Designing a minibinder against a RimJ/RimL family acetyltransferase

The target is a protein N-acetyltransferase of the RimJ/RimL family from Paenibacillus, possibly one domain of the full protein. Its site combines a strand available for backbone pairing with nonpolar patches on neighbouring helices and charged residues around the rim.

Target sequence: MEELRPWLPFAENIPTLEESEASVRKARLQFLERSDLMLHLRDKASDEFVGSSGLHRMDWNARSFEIGYWVRTSRSGEGLVTEAVRGIEQFAIVHLQANRLEIRCDTRNVRSASVAKRLGYTQEGILRRIKRDRTDAWVDMIIFSKVRGIEFD

Starting minibinder, 76 residues: MRRRRRPSFSVPRLYLLLPFPIEVPEESAELAEAIERSHRRPEEVIEELRRRGYRRLVAAFEGGLEGAAEFLRRER

Every structure here is predicted, and every binding outcome is inferred from those predictions rather than measured.

At the start, binder Arg13, Tyr15 and Leu17 form backbone hydrogen bonds with target Lys44, Arg42 and His40, respectively, as in a β-sheet. Binder Arg13 also makes a salt bridge to target Glu83. Binder Phe9, Leu14, Leu16 and Leu18 cover a nonpolar surface that includes target Leu39, Leu41, Leu80 and Ile88, while the binder's third helix lies against target Phe31, Trp60, Phe91 and His95. This design is the current lead, and each variant is made from and compared with whichever design holds that place.

The first variant carries F9Y, R13Y and L18Y, and predicted binding is reduced. It has no reliable pose, so any explanation rests on the old contacts. Binder Phe9 and Leu18 both touch target Leu39, where tyrosine hydroxyls may lack partners, and R13Y removes the charge that pairs with target Glu83.

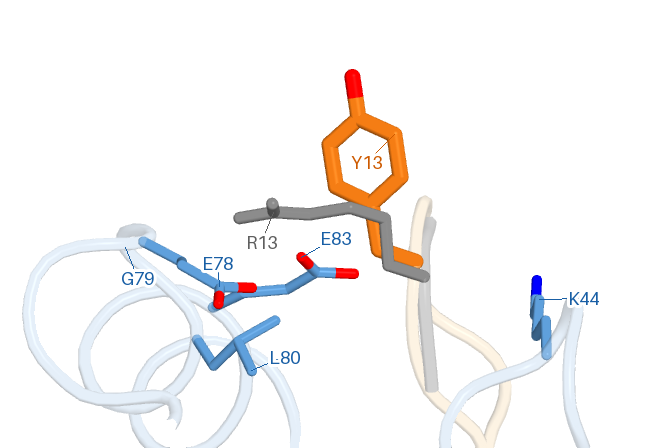
R13Y near target Lys44, Glu78 and Glu83, with the old side chain gray, the new one orange and target residues blue. Throughout, dashed lines are the polar contacts of just the one model drawn; the text goes by what most predictions agree on, which may be fewer bonds.

With P12N, L65I and A68S, predicted binding is essentially unchanged. Binder Asn12 adds hydrogen bonds to target Lys44 and Glu83, but binder Val11 loses its bond to that lysine. Binder Ile65 keeps target Phe91 while losing Leu39, and binder Ser68 still meets target Phe31. Gains and losses may cancel, and the changes are not kept.

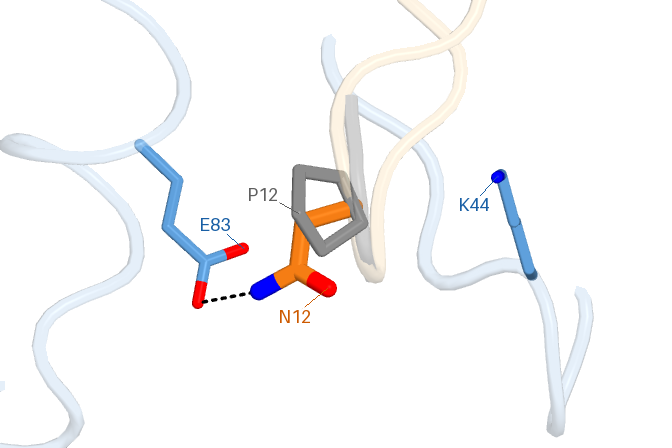
P12N beside target Lys44 and Glu83.

Combining L14D, L16K, L18F and E66R reduces predicted binding, and no dependable pose emerges. In the current lead, binder Leu14 touches target Leu41 and Leu80, and binder Leu16 sits among target Leu39, Leu41 and Ile88. Burying charges there would strip them of water, a plausible cost, although no change is tested alone.

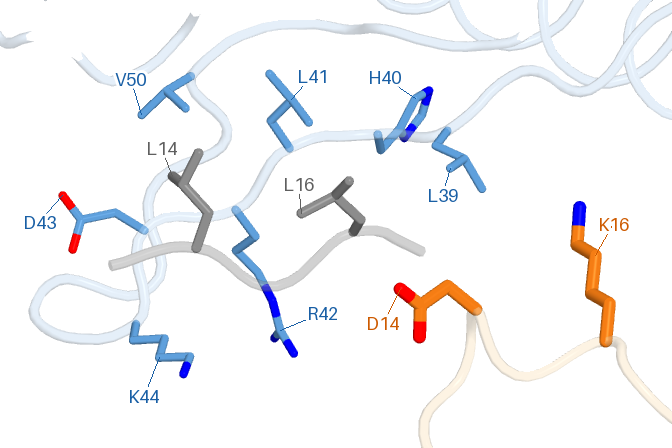
L14D and L16K overlaid on the earlier pose, with target Leu39, Leu41 and Val50.

Predicted binding is also reduced for Y15R, F20Q and R74L, whose placement is uncertain. Binder Tyr15 rests against target Lys44, so arginine could bring like charges together. Glutamine may also be a poor substitute for the ring of binder Phe20, which covers target Ala27, Arg28 and Phe31.

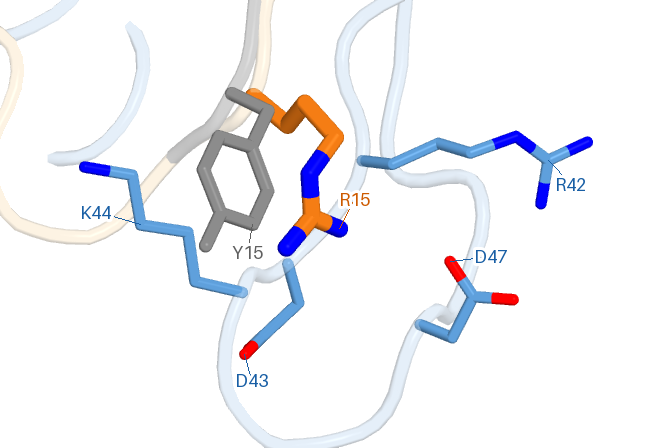
Y15R with target Arg42, Lys44 and Asp47.

The next variant has P12I, L14K, Y15E and E66D, and shows reduced predicted binding. No clear pose is found. Lysine replaces the binder leucine lying against target Leu41 and Leu80, and glutamate replaces the ring against target Lys44, so the pairing strand may lose useful nonpolar surface.

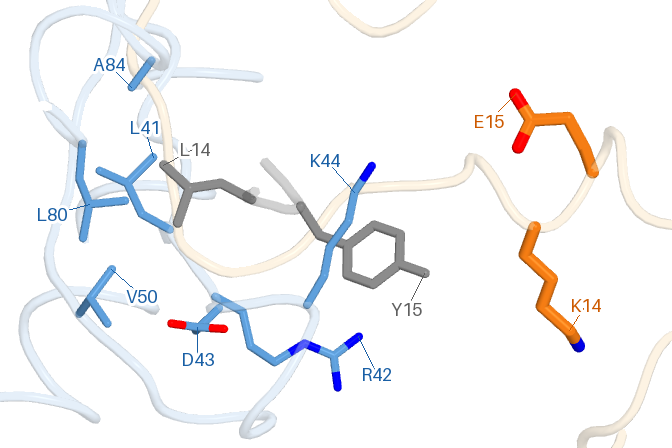
L14K and Y15E overlaid on the earlier pose, near target Leu41, Lys44 and Leu80.

R6F, V11T and V58K together improve predicted binding. Threonine is about the size of valine but carries a hydroxyl. Binder Thr11 keeps the backbone bond to target Lys44 and the contact with target Glu83, and now also hydrogen bonds to that glutamate. This may explain the gain, since binder positions 6 and 58 make no lasting contact before or after, but it is not isolated. The variant becomes the current lead.

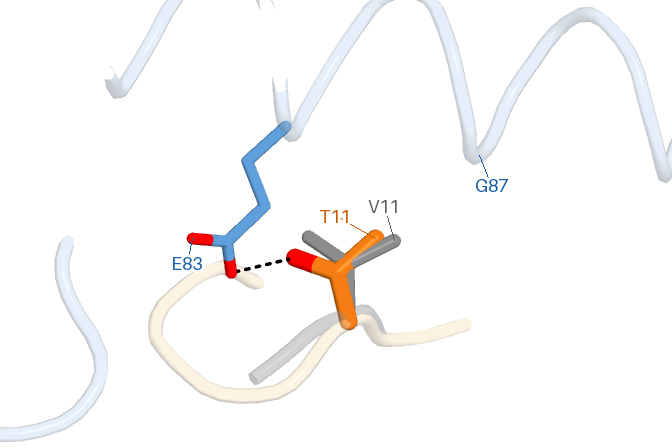
V11T beside target Glu83 and Gly87.

After R37K, E66H and R73L, predicted binding is about the same. Binder position 37 stays off the interface, and binder Glu66 has only a glancing contact with target His95 to lose. Binder Leu73 gives up arginine's hydrogen bond to the target His95 backbone but still touches target Leu96, suggesting that this bond contributes little. The current lead stays.

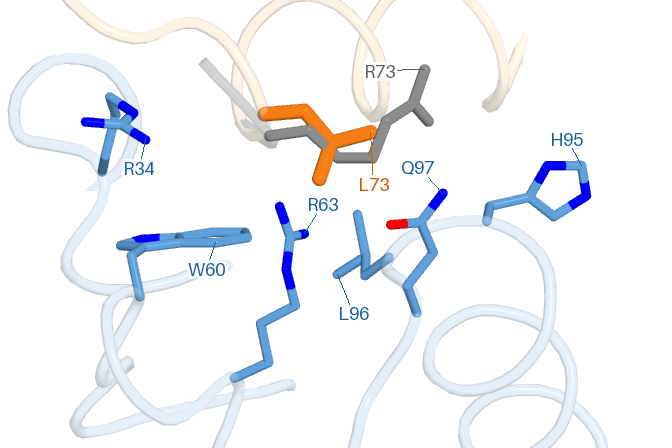
R73L near target Trp60, His95 and Leu96.

A variant with L14V, L17E, R40S and L65E has reduced predicted binding and no settled pose. Valine shortens the binder side chain touching target Leu80 and Ala84, while glutamates replace the leucines against target Arg42 and Phe91. Binder Arg40 makes no stable contact. These contacts do not single out a cause.

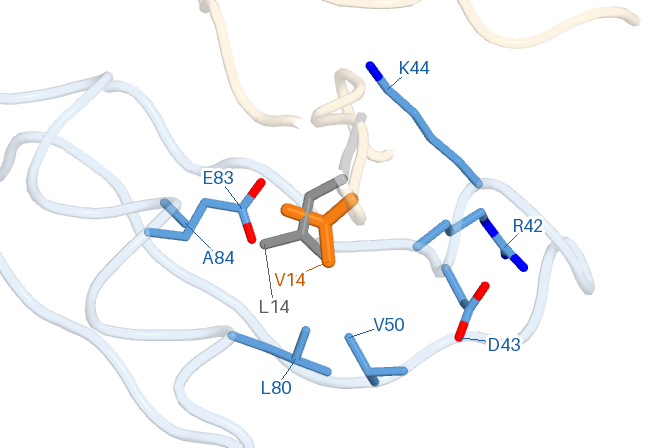
L14V among target Arg42, Leu80 and Ala84.

Y15W, Y54A and A68S leave predicted binding roughly unchanged, although the pose moves. Binder Trp15 preserves the backbone pairing with target Arg42 and the contact with target Lys44, so another aromatic ring appears acceptable. Binder position 68 moves from target Phe31 to Phe91, and binder position 54 remains out of steady contact. None is carried forward.

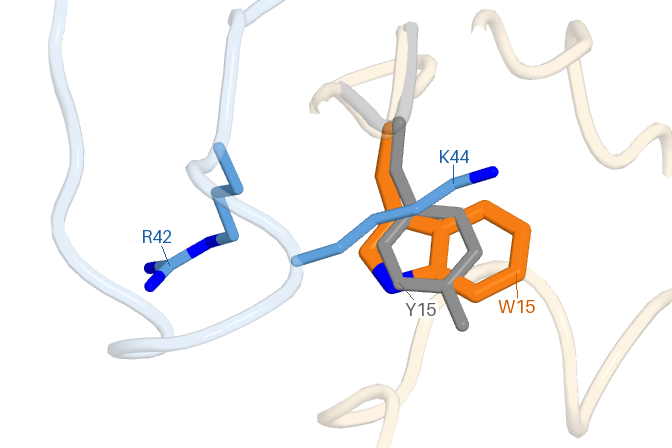
Y15W beside target Arg42 and Lys44.

With L16P, L18P and R74E, predicted binding is greatly reduced, and the binder cannot be placed reliably. Both replaced leucines touch target Leu39, and binder Leu16 also reaches target Leu41 and Ile88. Proline restricts the backbone and lacks an amide hydrogen, so it probably distorts the pairing strand as well as removing nonpolar contact.

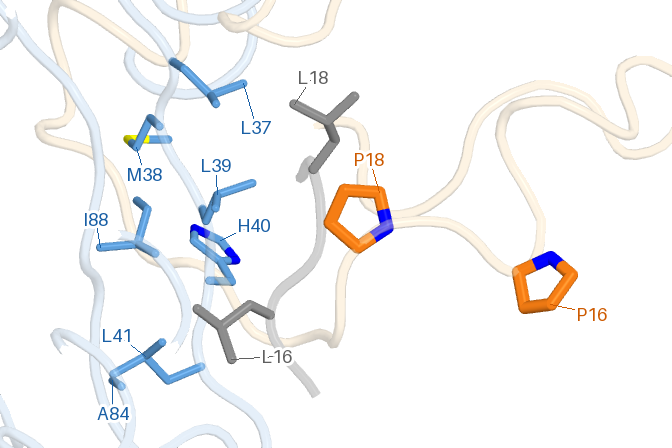
L16P and L18P overlaid on the earlier pose, with target Leu39, Leu41 and Ile88.

Introducing P19Y, R52A and R73F reduces predicted binding and leaves the pose unresolved. Binder Pro19 fits against target Met38 and His40, where tyrosine may be too bulky or may loosen the loop. R73F removes a side chain that bonds to the target His95 backbone, but leucine is tolerated there, making that loss a weaker explanation.

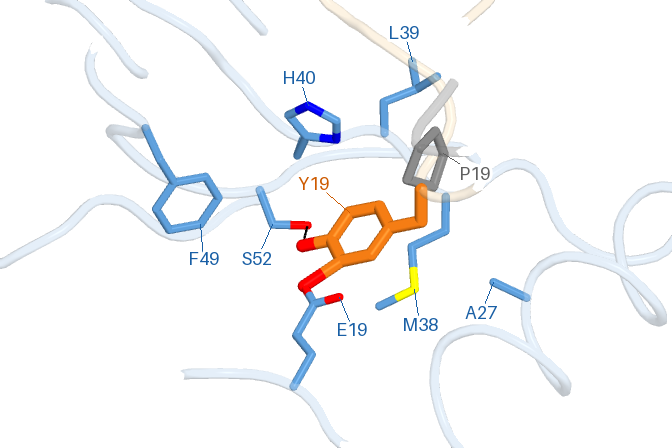
P19Y near target Met38, His40 and Phe49.

For L14T, L16F and R73Y, predicted binding is reduced, with no trustworthy pose. Threonine brings a hydroxyl to the position facing target Leu80 and Ala84. Phenylalanine remains nonpolar, but its rigid ring may not fit the space that binder Leu16 fills among target Leu39, Leu41 and Ile88.

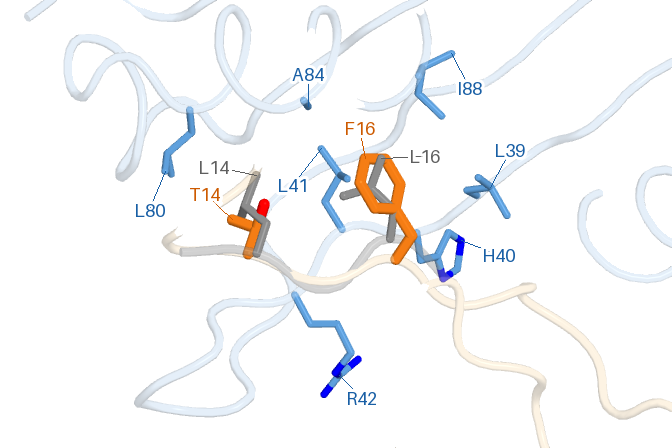
L16F and L14T with target Leu39, Leu41, Leu80 and Ile88.

The changes L14R, E30W and A69Q sharply reduce predicted binding. The bound arrangement is uncertain, but arginine would put a long, charged side chain by target Leu80 and Ala84. Glutamine might also crowd target Phe91 and His95, which the small binder Ala69 touches. Binder Glu30 has no regular contact to lose.

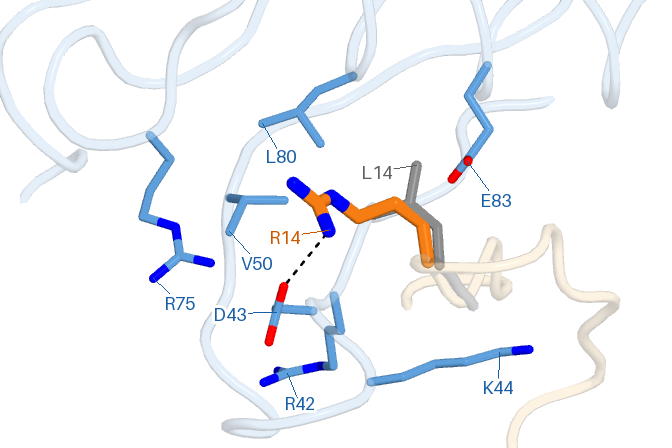
L14R near target Arg42, Val50 and Leu80.

Predicted binding is effectively unchanged by L17V, A34M, L72I and R74P. Binder Val17 retains the backbone pairing with target His40 and contact with Arg42, consistent with valine's preference for strands. Binder Ile72 loses side-chain contact with target Arg34 and Leu37, binder Pro74 trades a bond to target Arg34 for contact with Trp60, and binder Met34 reaches target Leu32. The current lead is retained.

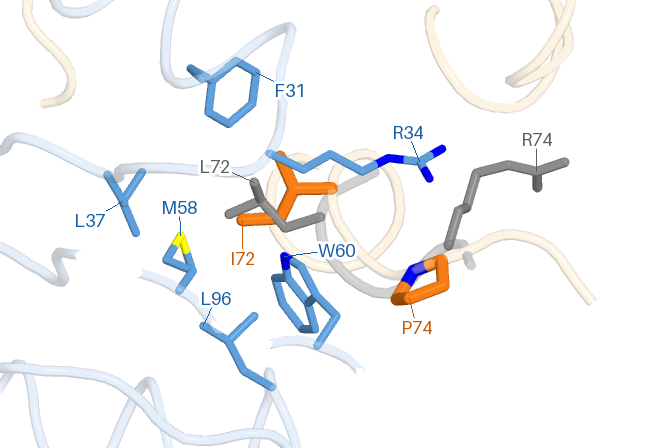
L72I and R74P with target Phe31, Arg34, Trp60 and Leu96.

With F6R, P42G, V45D and L65E, predicted binding is improved. The pose shifts, and the restored binder Arg6 hydrogen bonds to target His40, although it lies near the like-charged target Arg42. Binder position 65 leaves target Phe91, and binder Ala69 and Phe71 lose contacts too. Binder Gly42 and Asp45 make no steady contact but could alter their loop's shape. The contacts alone do not explain the gain. This variant becomes the current lead, showing that L65E can be accommodated.

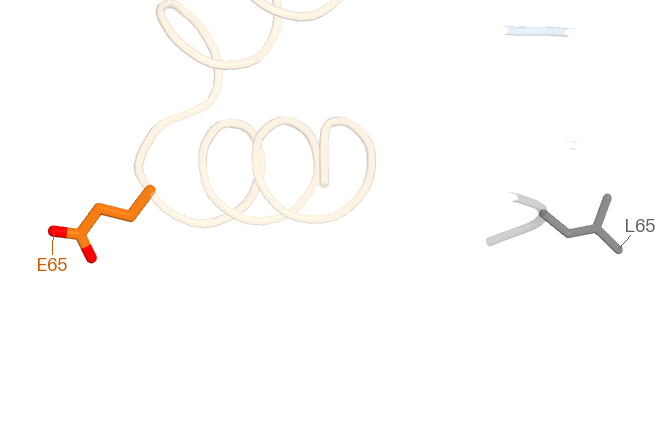
L65E with the old binder overlaid on the new pose and no target residue close enough to draw.

L14V, Y15N, F20A and I22V give strongly reduced predicted binding and no well-defined pose. Every side chain becomes smaller. Binder Phe20 spans target Val24, Ala27, Arg28 and Phe31 in the current lead, binder Tyr15 lies against target Lys44, and binder Ile22 only brushes the surface. Losing the aromatic rings is a plausible cause, as in the earlier variant that replaces both.

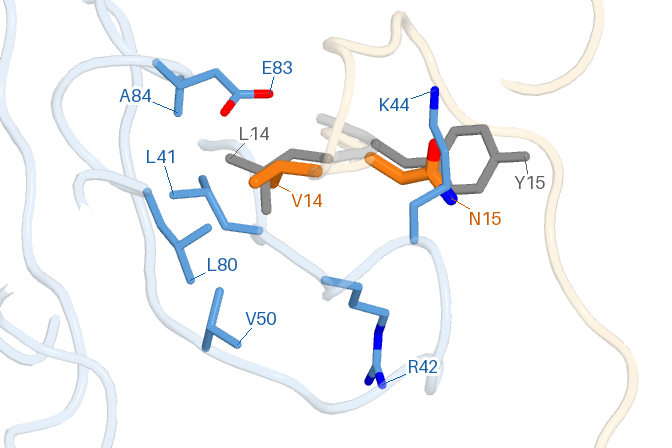
L14V and Y15N near target Arg42, Lys44 and Leu80.

L14V, I46T and R51E give greatly improved predicted binding. Whereas binder Arg51 makes no lasting contact, Glu51 hydrogen bonds to target Gln90 and His95, both able to donate to a carboxylate. Binder Val14 keeps target Leu80 and exchanges Ala84 for Arg42, binder Tyr15 gains a hydrogen bond to target Asp47, and binder Thr46 stays off the interface. The glutamate is an attractive but unproven explanation. Valine at binder position 14 is evidently compatible with this setting, despite its presence in earlier losses. All three changes enter the current lead.

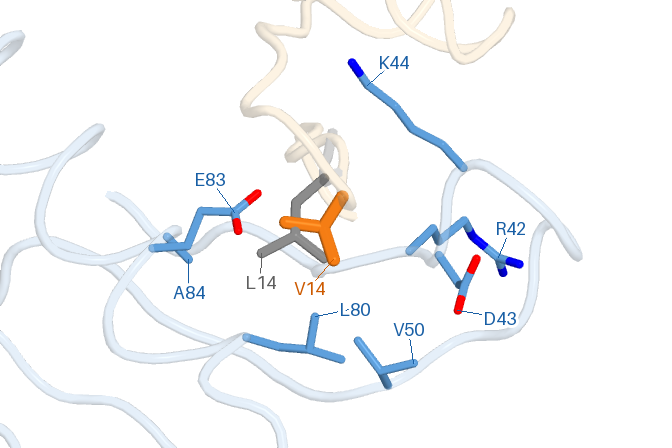
L14V with target Arg42, Leu80 and Ala84.

Under R13M, E51Q and L57F, predicted binding is greatly reduced. Binder Met13 preserves the backbone bonds but loses arginine's salt bridge to target Glu83 and its hydrogen bond to the target Glu78 backbone. Binder Gln51 still bonds to target His95 but no longer to Gln90, and binder Tyr15 loses target Asp47. Binder Phe57 adds contact with target Leu39, which apparently cannot offset the polar losses. The changes are not kept.

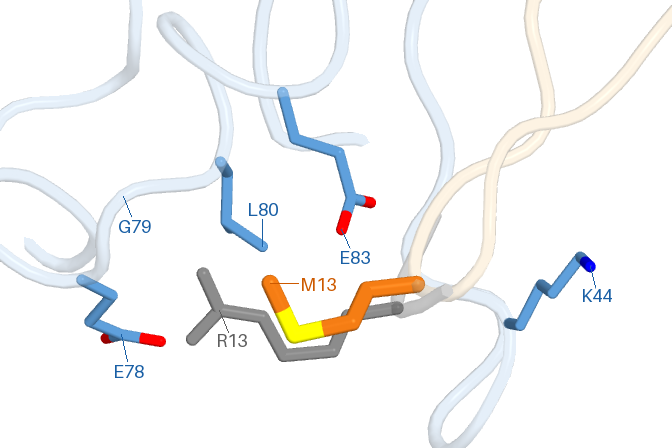
R13M near target Glu78, Leu80 and Glu83.

The best design overall is therefore the variant that introduces L14V, I46T and R51E. It also inherits V11T, P42G, V45D, V58K and L65E, and its predicted binding is greatly improved over the start.

Final sequence: MRRRRRPSFSTPRVYLLLPFPIEVPEESAELAEAIERSHRRGEEDTEELRERGYRRLKAAFEGGEEGAAEFLRRER

The strand pairing persists, but the binder's second helix now covers the region first occupied by its third. Binder Lys58, out of contact when introduced, now touches target Phe91 and bonds to the target His95 backbone.

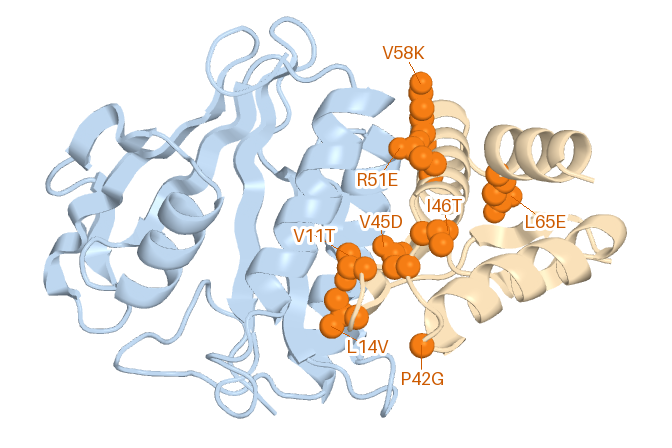
The final complex, with the target pale blue, the binder pale orange and side chains that differ from the start as orange spheres.

For this target, the predictions favor a binder whose positions 13, 15 and 17 pair with the backbone of target Lys44, Arg42 and His40. They favor leucine or valine at binder position 14, leucine at 16, proline at 19 and aromatic rings at 15 and 20. Near target Glu83, the preferred binder partners are a hydroxyl at 11 and arginine at 13. On the second helix, binder Glu51 supplies hydrogen bonds to target Gln90 and His95, while binder Tyr54, Leu57 and Phe61 together cover target Phe91, Leu37, Phe31 and Trp60.

The predictions disfavor charge at binder positions 14 and 16, proline at 16 and 18, bulkier rings at 16, 18 and 19, and loss of Arg13 or the aromatic rings at 15 and 20. Because the changes come in groups, each preference remains an inference from the pattern across variants.